# Exploring a minibinder interface with a thiol peroxidase

The target, a thiol peroxidase from Carnobacteriaceae: MEVKMKGEPHQTSGNIPEKGHQAPDFEAITLNDRVVHIEDYEGEVVLISVFPDIGTSTCSRQTEEFNNWASKLDDVRILSISTNTKDEQQQWCVGKEIKMDMLRDANRSFGKAYGVFIEDMDKLARSVFVVDRKGQIVYREIVEEMSGEPNYENAVAAARQALANI

The starting binder, 86 residues long: LRRLFRLLFFEQRILRRAERRFRRLVFQYNQENGGGFSLDEALQRAPGGAQGEIVRTYDRIQRAEERIRRVLRRIERALREIRRAQ

The two are predicted to dock like this:
């Protein structure tokens, strides 16, 4: 898929999962150095916040916005995922009360499985996914111009709807 | 109230599946290593491989149990409200 960074085209590799399909597996690493996979969240509604670089103002705003929503949404697990290093993620967390899971796509497993890995940047395209309690994709948004922000209200609405459906 | 009981039954199935997997993984580890799996040690070390998978399954059990506790509190509250209205 083509995405743009300030009008410059880049290509994602792989296939973006379809709404209604099972969420692809991925392997990512927490700030406590534990490996996680998508099946570890079975039974939970999961919102996955994806961005290229937490050190930029837009990614920081996206991450702060979803961190604030994490404190307001009971029973929704919010994941923040990028190719950033542990040190970069820890630096971002300084002085903040973190209510979400901060994940590293260290081997690019998430980016490849979700079709959002940008090889020439070694980064993930800005996107949001919502996965229901049974592990199915119920919302997907790829931000075509990566300097823009995702639709927070649509993502949260999808998560709320997934909570209501059992 | 019906929705809460459906949610409870769903969560109980998740928990039972995770518990079966946990027991199977521990059994397999002990067969391959002559015993010796320690959950407390594994939780402290955050290991990869077979022990890492056991720890991840334990975490799934813990999260499912917490969700069940929350659903049970919601059910108890709903039942109290029904009794008060009678």
């Amino acid at each position: 898929m083509e995405v743009k960074m300030k009008g410059e085209p880049h290509q994602t590799s792989g296939n973006i999962p379809e709404k209604g399909h099972q969420a692809p597996d991925f392997e990512a690493i927490t700030l406590n150095d534990r490996v996680v996979h998508i099946e570890d969240y079975e039974g939970e509604v999961v919102l996955i916040s994806v961005f290229p670089d937490i050190g930029t103002s837009t990614c920081s705003r996206q991450t702060e916005e979803f961190n604030n929503w994490a404190s307001k949404l009971d029973d929704v697990r919010i994941l923040s995922i990028s190719t950033n290093t542990k040190d970069e993620q820890q630096q971002w967390c300084v002085g903040k009360e973190i209510k979400m899971d901060m994940l590293r796509d260290a081997n690019r497993s998430f980016g490849k499985a979700y079709g959002v890995f940008i090889e020439d940047m070694d980064k993930l395209a800005r996107s949001v996914f919502v996965v229901d309690r049974k592990g199915q994709i119920v919302y997907r948004e790829i931000v075509e111009e990566m300097s823009g922000e995702p639709n927070y209200e649509n993502a949260v609405a999808a998560a709320r709807q997934a909570l209501a459906n059992i | 109230l019906r929705r809460l009981f459906r949610l409870l039954f769903f969560e109980q199935r998740i928990l039972r599946r995770a518990e079966r997997r946990f027991r199977r993984l521990v059994f397999q580890y002990n067969q391959e290593n002559g015993g010796g799996f320690s959950l407390d040690e594994a939780l402290q070390r955050a290991p990869g491989g077979a022990q890492g998978e056991i720890v991840r399954t334990y975490d799934r059990i813990q999260r499912a149990e917490e969700r069940i506790r929350r659903v049970l509190r919601r059910i108890e509250r709903a039942l109290r409200e029904i009794r008060r209205a009678q």

The site includes the target's acidic Glu39, Asp40, Glu42 and Glu44, nearby Arg34 and Arg133, and the end of its chain, Leu163 to Ile166. The binder meets it mainly with helices 1 and 3.

All structures and binding changes here are computed, not measured, and reflect how a model judges each variant's interface. Each design mutates the incumbent, the best binder so far, and is compared with it.

## Design 1: R67E

Binder Arg67, in helix 3, hydrogen-bonds to the target's Glu42 backbone, touches Gly43 and forms a salt bridge with Glu44. What does reversing its charge do?

Prediction: The design ranks lower and cannot be placed reliably on the target. Glutamate probably repels Glu44, so Arg67 stays.

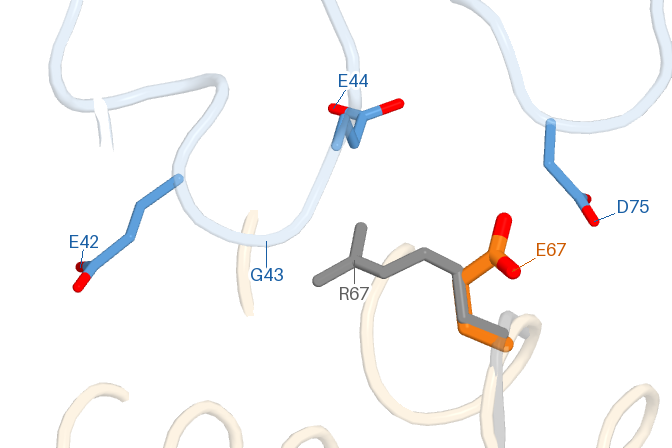
R67E overlaid on the earlier pose near Glu42, Gly43 and Glu44, with the old side chain gray, the new one orange and target residues blue. The close-ups each come from a single predicted structure, whose polar contacts are dashed; some don't hold up in repeat predictions, and the text doesn't count them.

## Design 2: R3W

Binder Arg3, in helix 1, hydrogen-bonds to the backbone of target Leu163 and Ala164. How does tryptophan compare?

Prediction: R3W is predicted to strengthen binding and becomes the incumbent. Trp3 gives up those bonds but lies against Ala164, Asn165 and Ile166, whose nonpolar parts likely suit a broad ring.

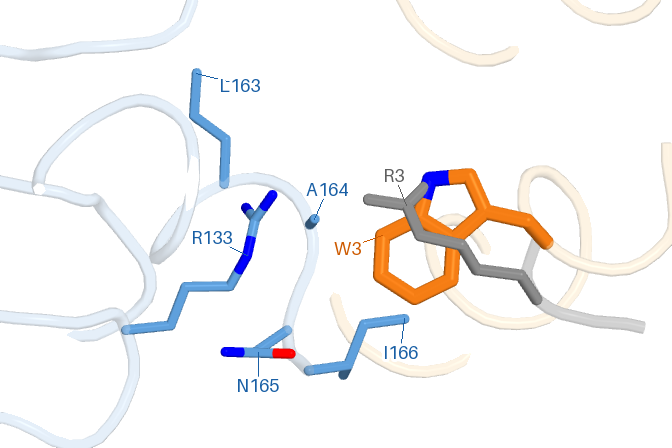
R3W beside the target's Leu163 to Ile166.

## Design 3: I14A + R67A

Binder Ile14, in helix 1, rests against target Glu42 and Gly43, while Arg67 pairs with Glu44. What if both become alanine?

Prediction: The pair underperforms badly in silico, with no dependable docking. Lost packing, a lost salt bridge or both could be responsible.

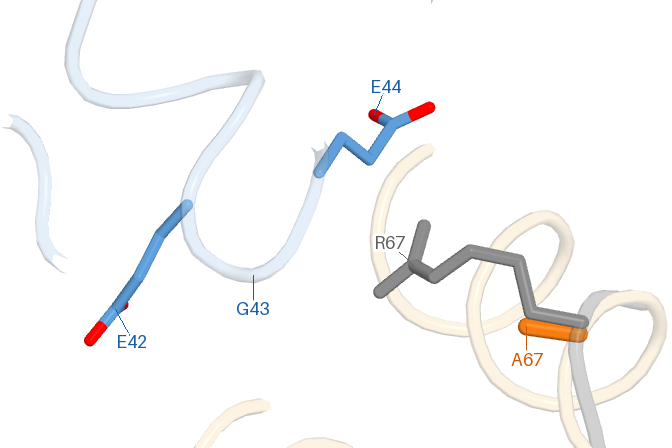
R67A overlaid on the earlier pose near target Glu42, Gly43 and Glu44.

## Design 4: R56S

Binder Arg56, in helix 3, leans on target His37 and forms salt bridges with Glu39 and Asp40. How does a small polar residue fare here?

Prediction: It ranks far lower, and the binder's position becomes uncertain. Serine presumably lacks the reach and charge to engage the two acids.

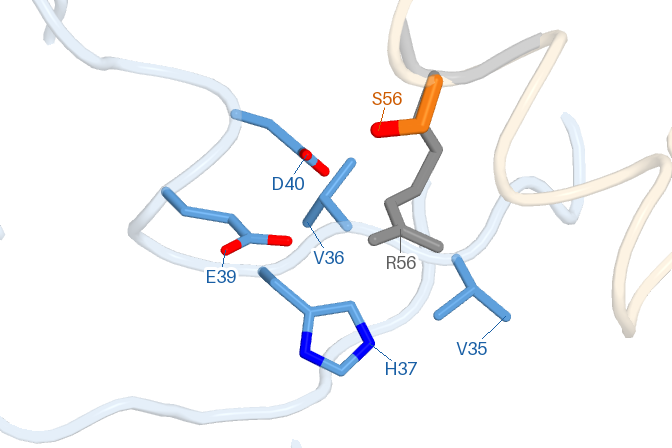
R56S overlaid on the earlier pose near target His37, Glu39 and Asp40.

## Design 5: F10D

Binder Phe10, in helix 1, touches target Gly43, Arg133 and Ile166. What does an acid do near that arginine?

Prediction: F10D is predicted to weaken binding sharply, and no trustworthy arrangement emerges. Any attraction to Arg133 apparently cannot repay the loss of the ring's nonpolar surface.

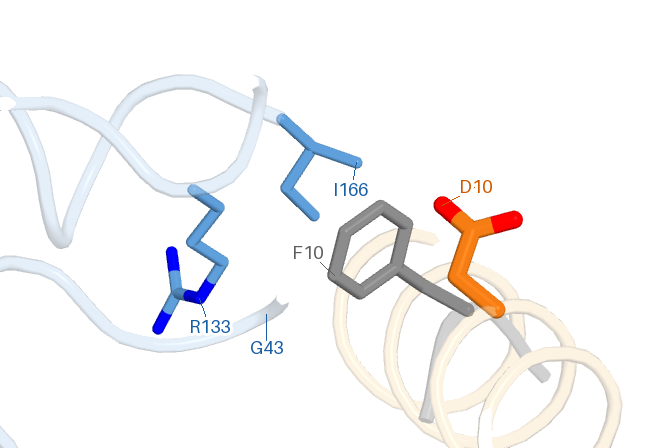
F10D beside target Gly43, Arg133 and Ile166.

## Design 6: R63A

Binder Arg63, in helix 3, hydrogen-bonds to the target's Asp40 backbone and pairs with Glu44, but sits near the like charge of Arg77. What happens when it is trimmed to alanine?

Prediction: The design falls far below the incumbent, without a settled placement. Arg63's two attractions seem to outweigh any repulsion.

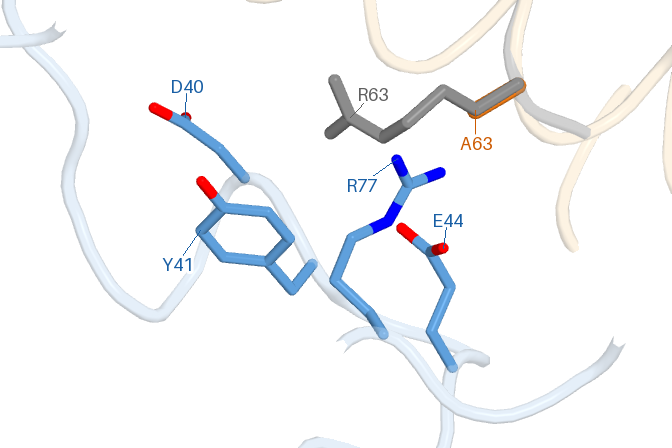
R63A overlaid on the earlier pose near target Asp40, Glu44 and Arg77.

## Design 7: F10R

Binder Phe10 still lies against target Gly43, Arg133 and Ile166. How does a long, positive side chain do in its place?

Prediction: F10R also ranks far lower, with the docking unresolved. Arginine may repel Arg133, but since both charges fare poorly, losing the hydrophobic ring is the simpler explanation.

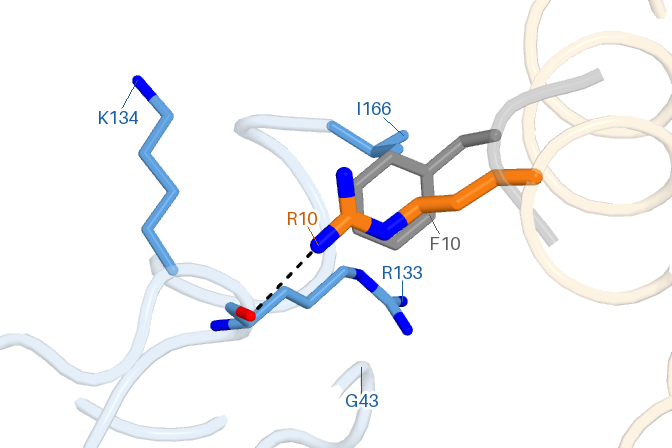
F10R beside target Gly43, Arg133, Lys134 and Ile166.

## Design 8: D59F + R60K

In helix 3, binder Asp59 forms a salt bridge with target Arg34, while Arg60 touches Asp40 and pairs with Glu42. What do phenylalanine and lysine make of these spots?

Prediction: Together they outperform the incumbent in silico and are carried forward. Phe59 rests on Arg34, plausibly because arginine's flat, charged end suits an aromatic ring. Lys60 keeps the Glu42 bridge and hydrogen-bonds to the Glu39 backbone, and binder Trp3 gains a bond to the Ala164 backbone. Neither mutation can be credited alone.

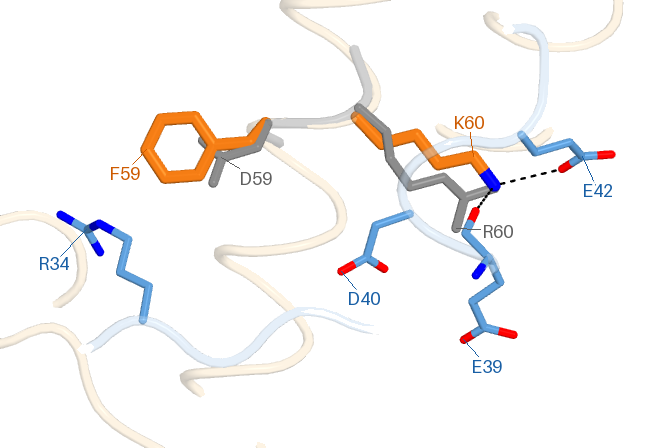
D59F + R60K beside target Arg34, Glu39, Asp40 and Glu42.

## Design 9: W3F + F59Q

Binder Trp3 touches target Ala164 and Ile166 and bonds to the Ala164 backbone, while Phe59 covers Arg34. What follows from a smaller ring at one and an amide at the other?

Prediction: Computed binding weakens greatly. The binder docks differently, and neither new residue keeps a consistent contact. Phenylalanine lacks tryptophan's hydrogen-bond donor and glutamine lacks a ring, so either change could matter.

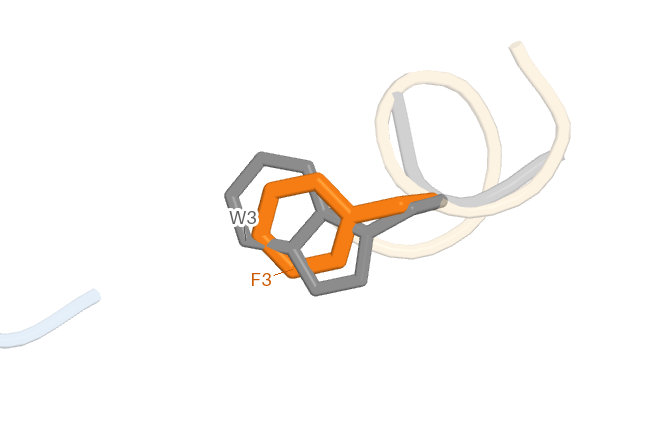
W3F with the old binder overlaid on the new pose, where no target residue is close enough to draw.

## Design 10: R56A

Binder Arg56 still contacts target His37, Glu39 and Asp40. How does helix-friendly alanine compare?

Prediction: R56A ranks far lower. The binder shifts, Ala56 holds no lasting contact, and Trp3 loses Ala164 and Ile166. Binder Phe10 and Arg13 now reach target Glu42, and binder Glu32 pairs with Arg34, without making up the loss. Arg56 appears to hold the whole interface in register.

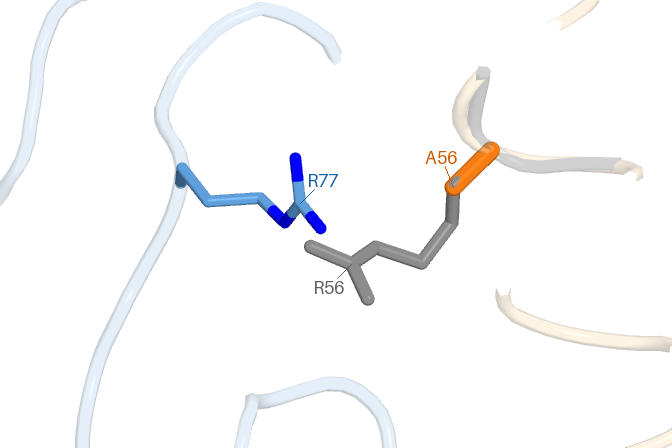
R56A with the old binder overlaid on the new pose, near target Arg77.

## Design 11: R21K + R56L

Binder Arg21, in helix 1, has no regular target partner, whereas Arg56 bridges Glu39 and Asp40. What comes of lysine at the first and leucine at the second?

Prediction: The design underperforms heavily in silico and has no reliable placement. Uncharged Leu56 is the likelier cause, given the serine and alanine results, though it is not tested alone.

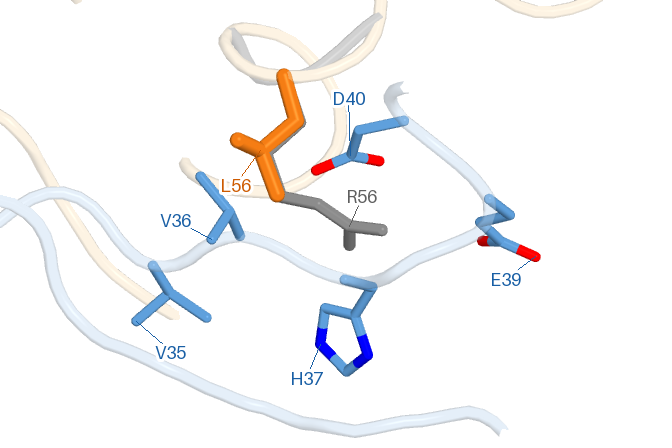
R56L overlaid on the earlier pose near target His37, Glu39 and Asp40.

## Design 12: R21A

Binder Arg21 makes no persistent contact with the target. What does shortening it to alanine do?

Prediction: The ranking is essentially unchanged, and the incumbent stays. Ala21 also stays clear of the target. Binder Lys60 loses its bond to the Glu39 backbone, which suggests that bond adds little.

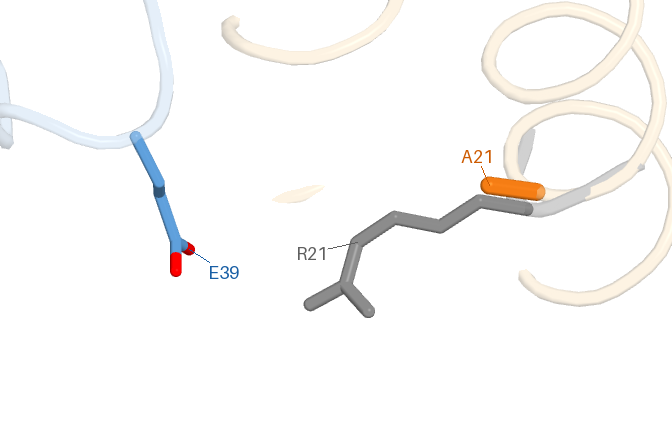
R21A with target Glu39.

## Design 13: R21L

The same unpartnered binder Arg21 now becomes leucine. What does hydrophobic bulk do here?

Prediction: This design ranks about level with the incumbent, which is kept. Leu21 finds no partner, and the Lys60 bond to Glu39 again disappears. Position 21 seems to lie outside the working interface.

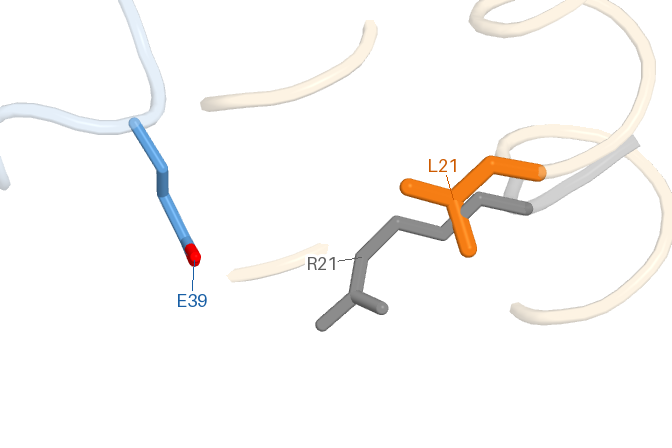
R21L with target Glu39.

## Design 14: E11Q

Binder Glu11, in helix 1, only grazes target Gly43 and Arg133. What changes when its acid becomes an amide?

Prediction: E11Q ranks higher and is the new incumbent. Gln11 hydrogen-bonds to the Gly43 backbone. Binder Arg67 also bonds to and touches Gly43, while Phe10 leaves it. The amide likely helps by donating a hydrogen bond, which a carboxylate cannot, and by removing negative charge near an acidic loop.

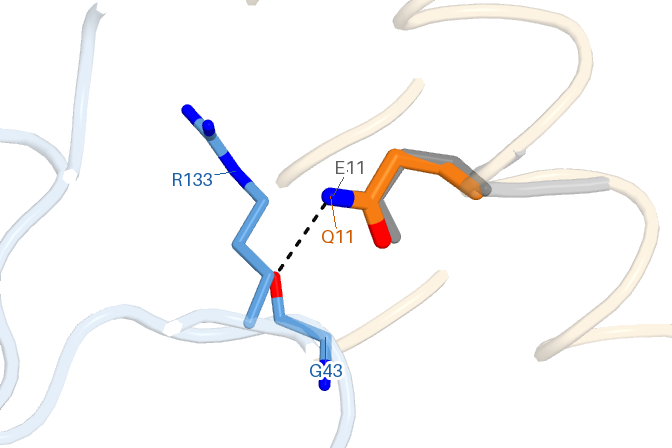
E11Q beside target Gly43 and Arg133.

## Design 15: F10L + R63I

Binder Phe10 now touches target Arg133, Lys134 and Ile166, and Arg63 engages Asp40 and Glu44. How do two aliphatic replacements fare?

Prediction: They are predicted to weaken binding severely, leaving the docking in doubt. Removing Arg63 was already costly with alanine, so this says little about leucine at position 10.

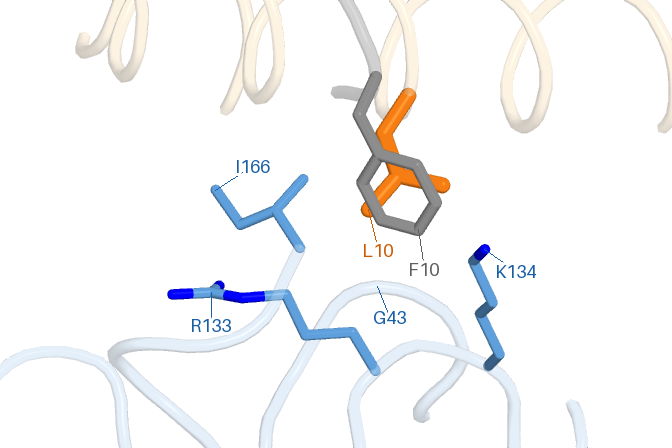
F10L beside target Gly43, Arg133, Lys134 and Ile166.

## Design 16: K60D

Binder Lys60 bonds to the target's Glu39 backbone and pairs with Glu42. What does aspartate do there?

Prediction: K60D ranks far lower, with no convincing placement. Arginine and lysine both bridge to Glu42, whereas aspartate probably repels the surrounding acids.

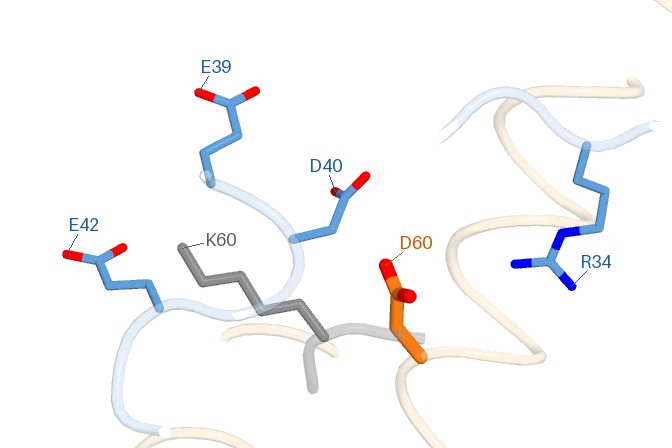
K60D beside target Arg34, Glu39, Asp40 and Glu42.

## The best design and what the target wants

Design 14 is the best overall, carrying R3W + E11Q + D59F + R60K. It ranks far above the start, and its interface is predicted with confidence.

Its sequence: LRWLFRLLFFQQRILRRAERRFRRLVFQYNQENGGGFSLDEALQRAPGGAQGEIVRTYFKIQRAEERIRRVLRRIERALREIRRAQ

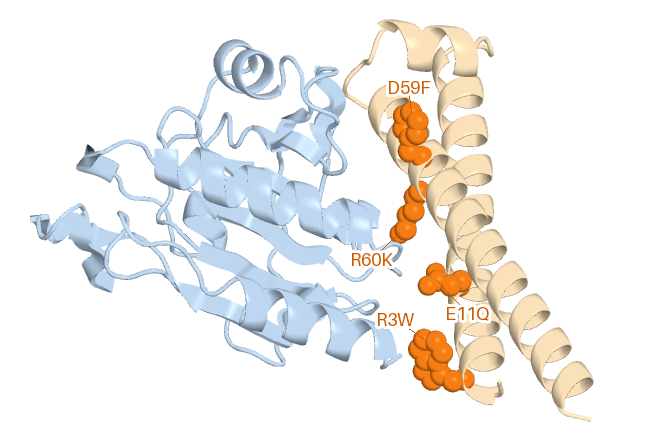
The final complex, with the target pale blue, the binder pale orange and side chains that differ from the start as orange spheres.

The predictions favor long, positive side chains along binder helix 3, facing the target's acids: Arg56 for Glu39 and Asp40, lysine or arginine at 60 for Glu42, and Arg63 and Arg67 for Glu44. Binder Arg17 also pairs with Glu42, and Arg70 and Arg74 with Asp75, though these go untested.

On helix 1, they favor aromatic rings, with Trp3 against target Ala164 and Ile166 and Phe10 against Arg133, Lys134 and Ile166, plus a neutral hydrogen-bond donor, Gln11, for the Gly43 backbone. On helix 3, Phe59 against target Arg34 is supported only in combination with Lys60. Binder position 21 tolerates alanine or leucine.

The predictions argue against acids at binder positions 60 and 67, small uncharged residues at 56 and 63, and a charge of either sign in place of Phe10.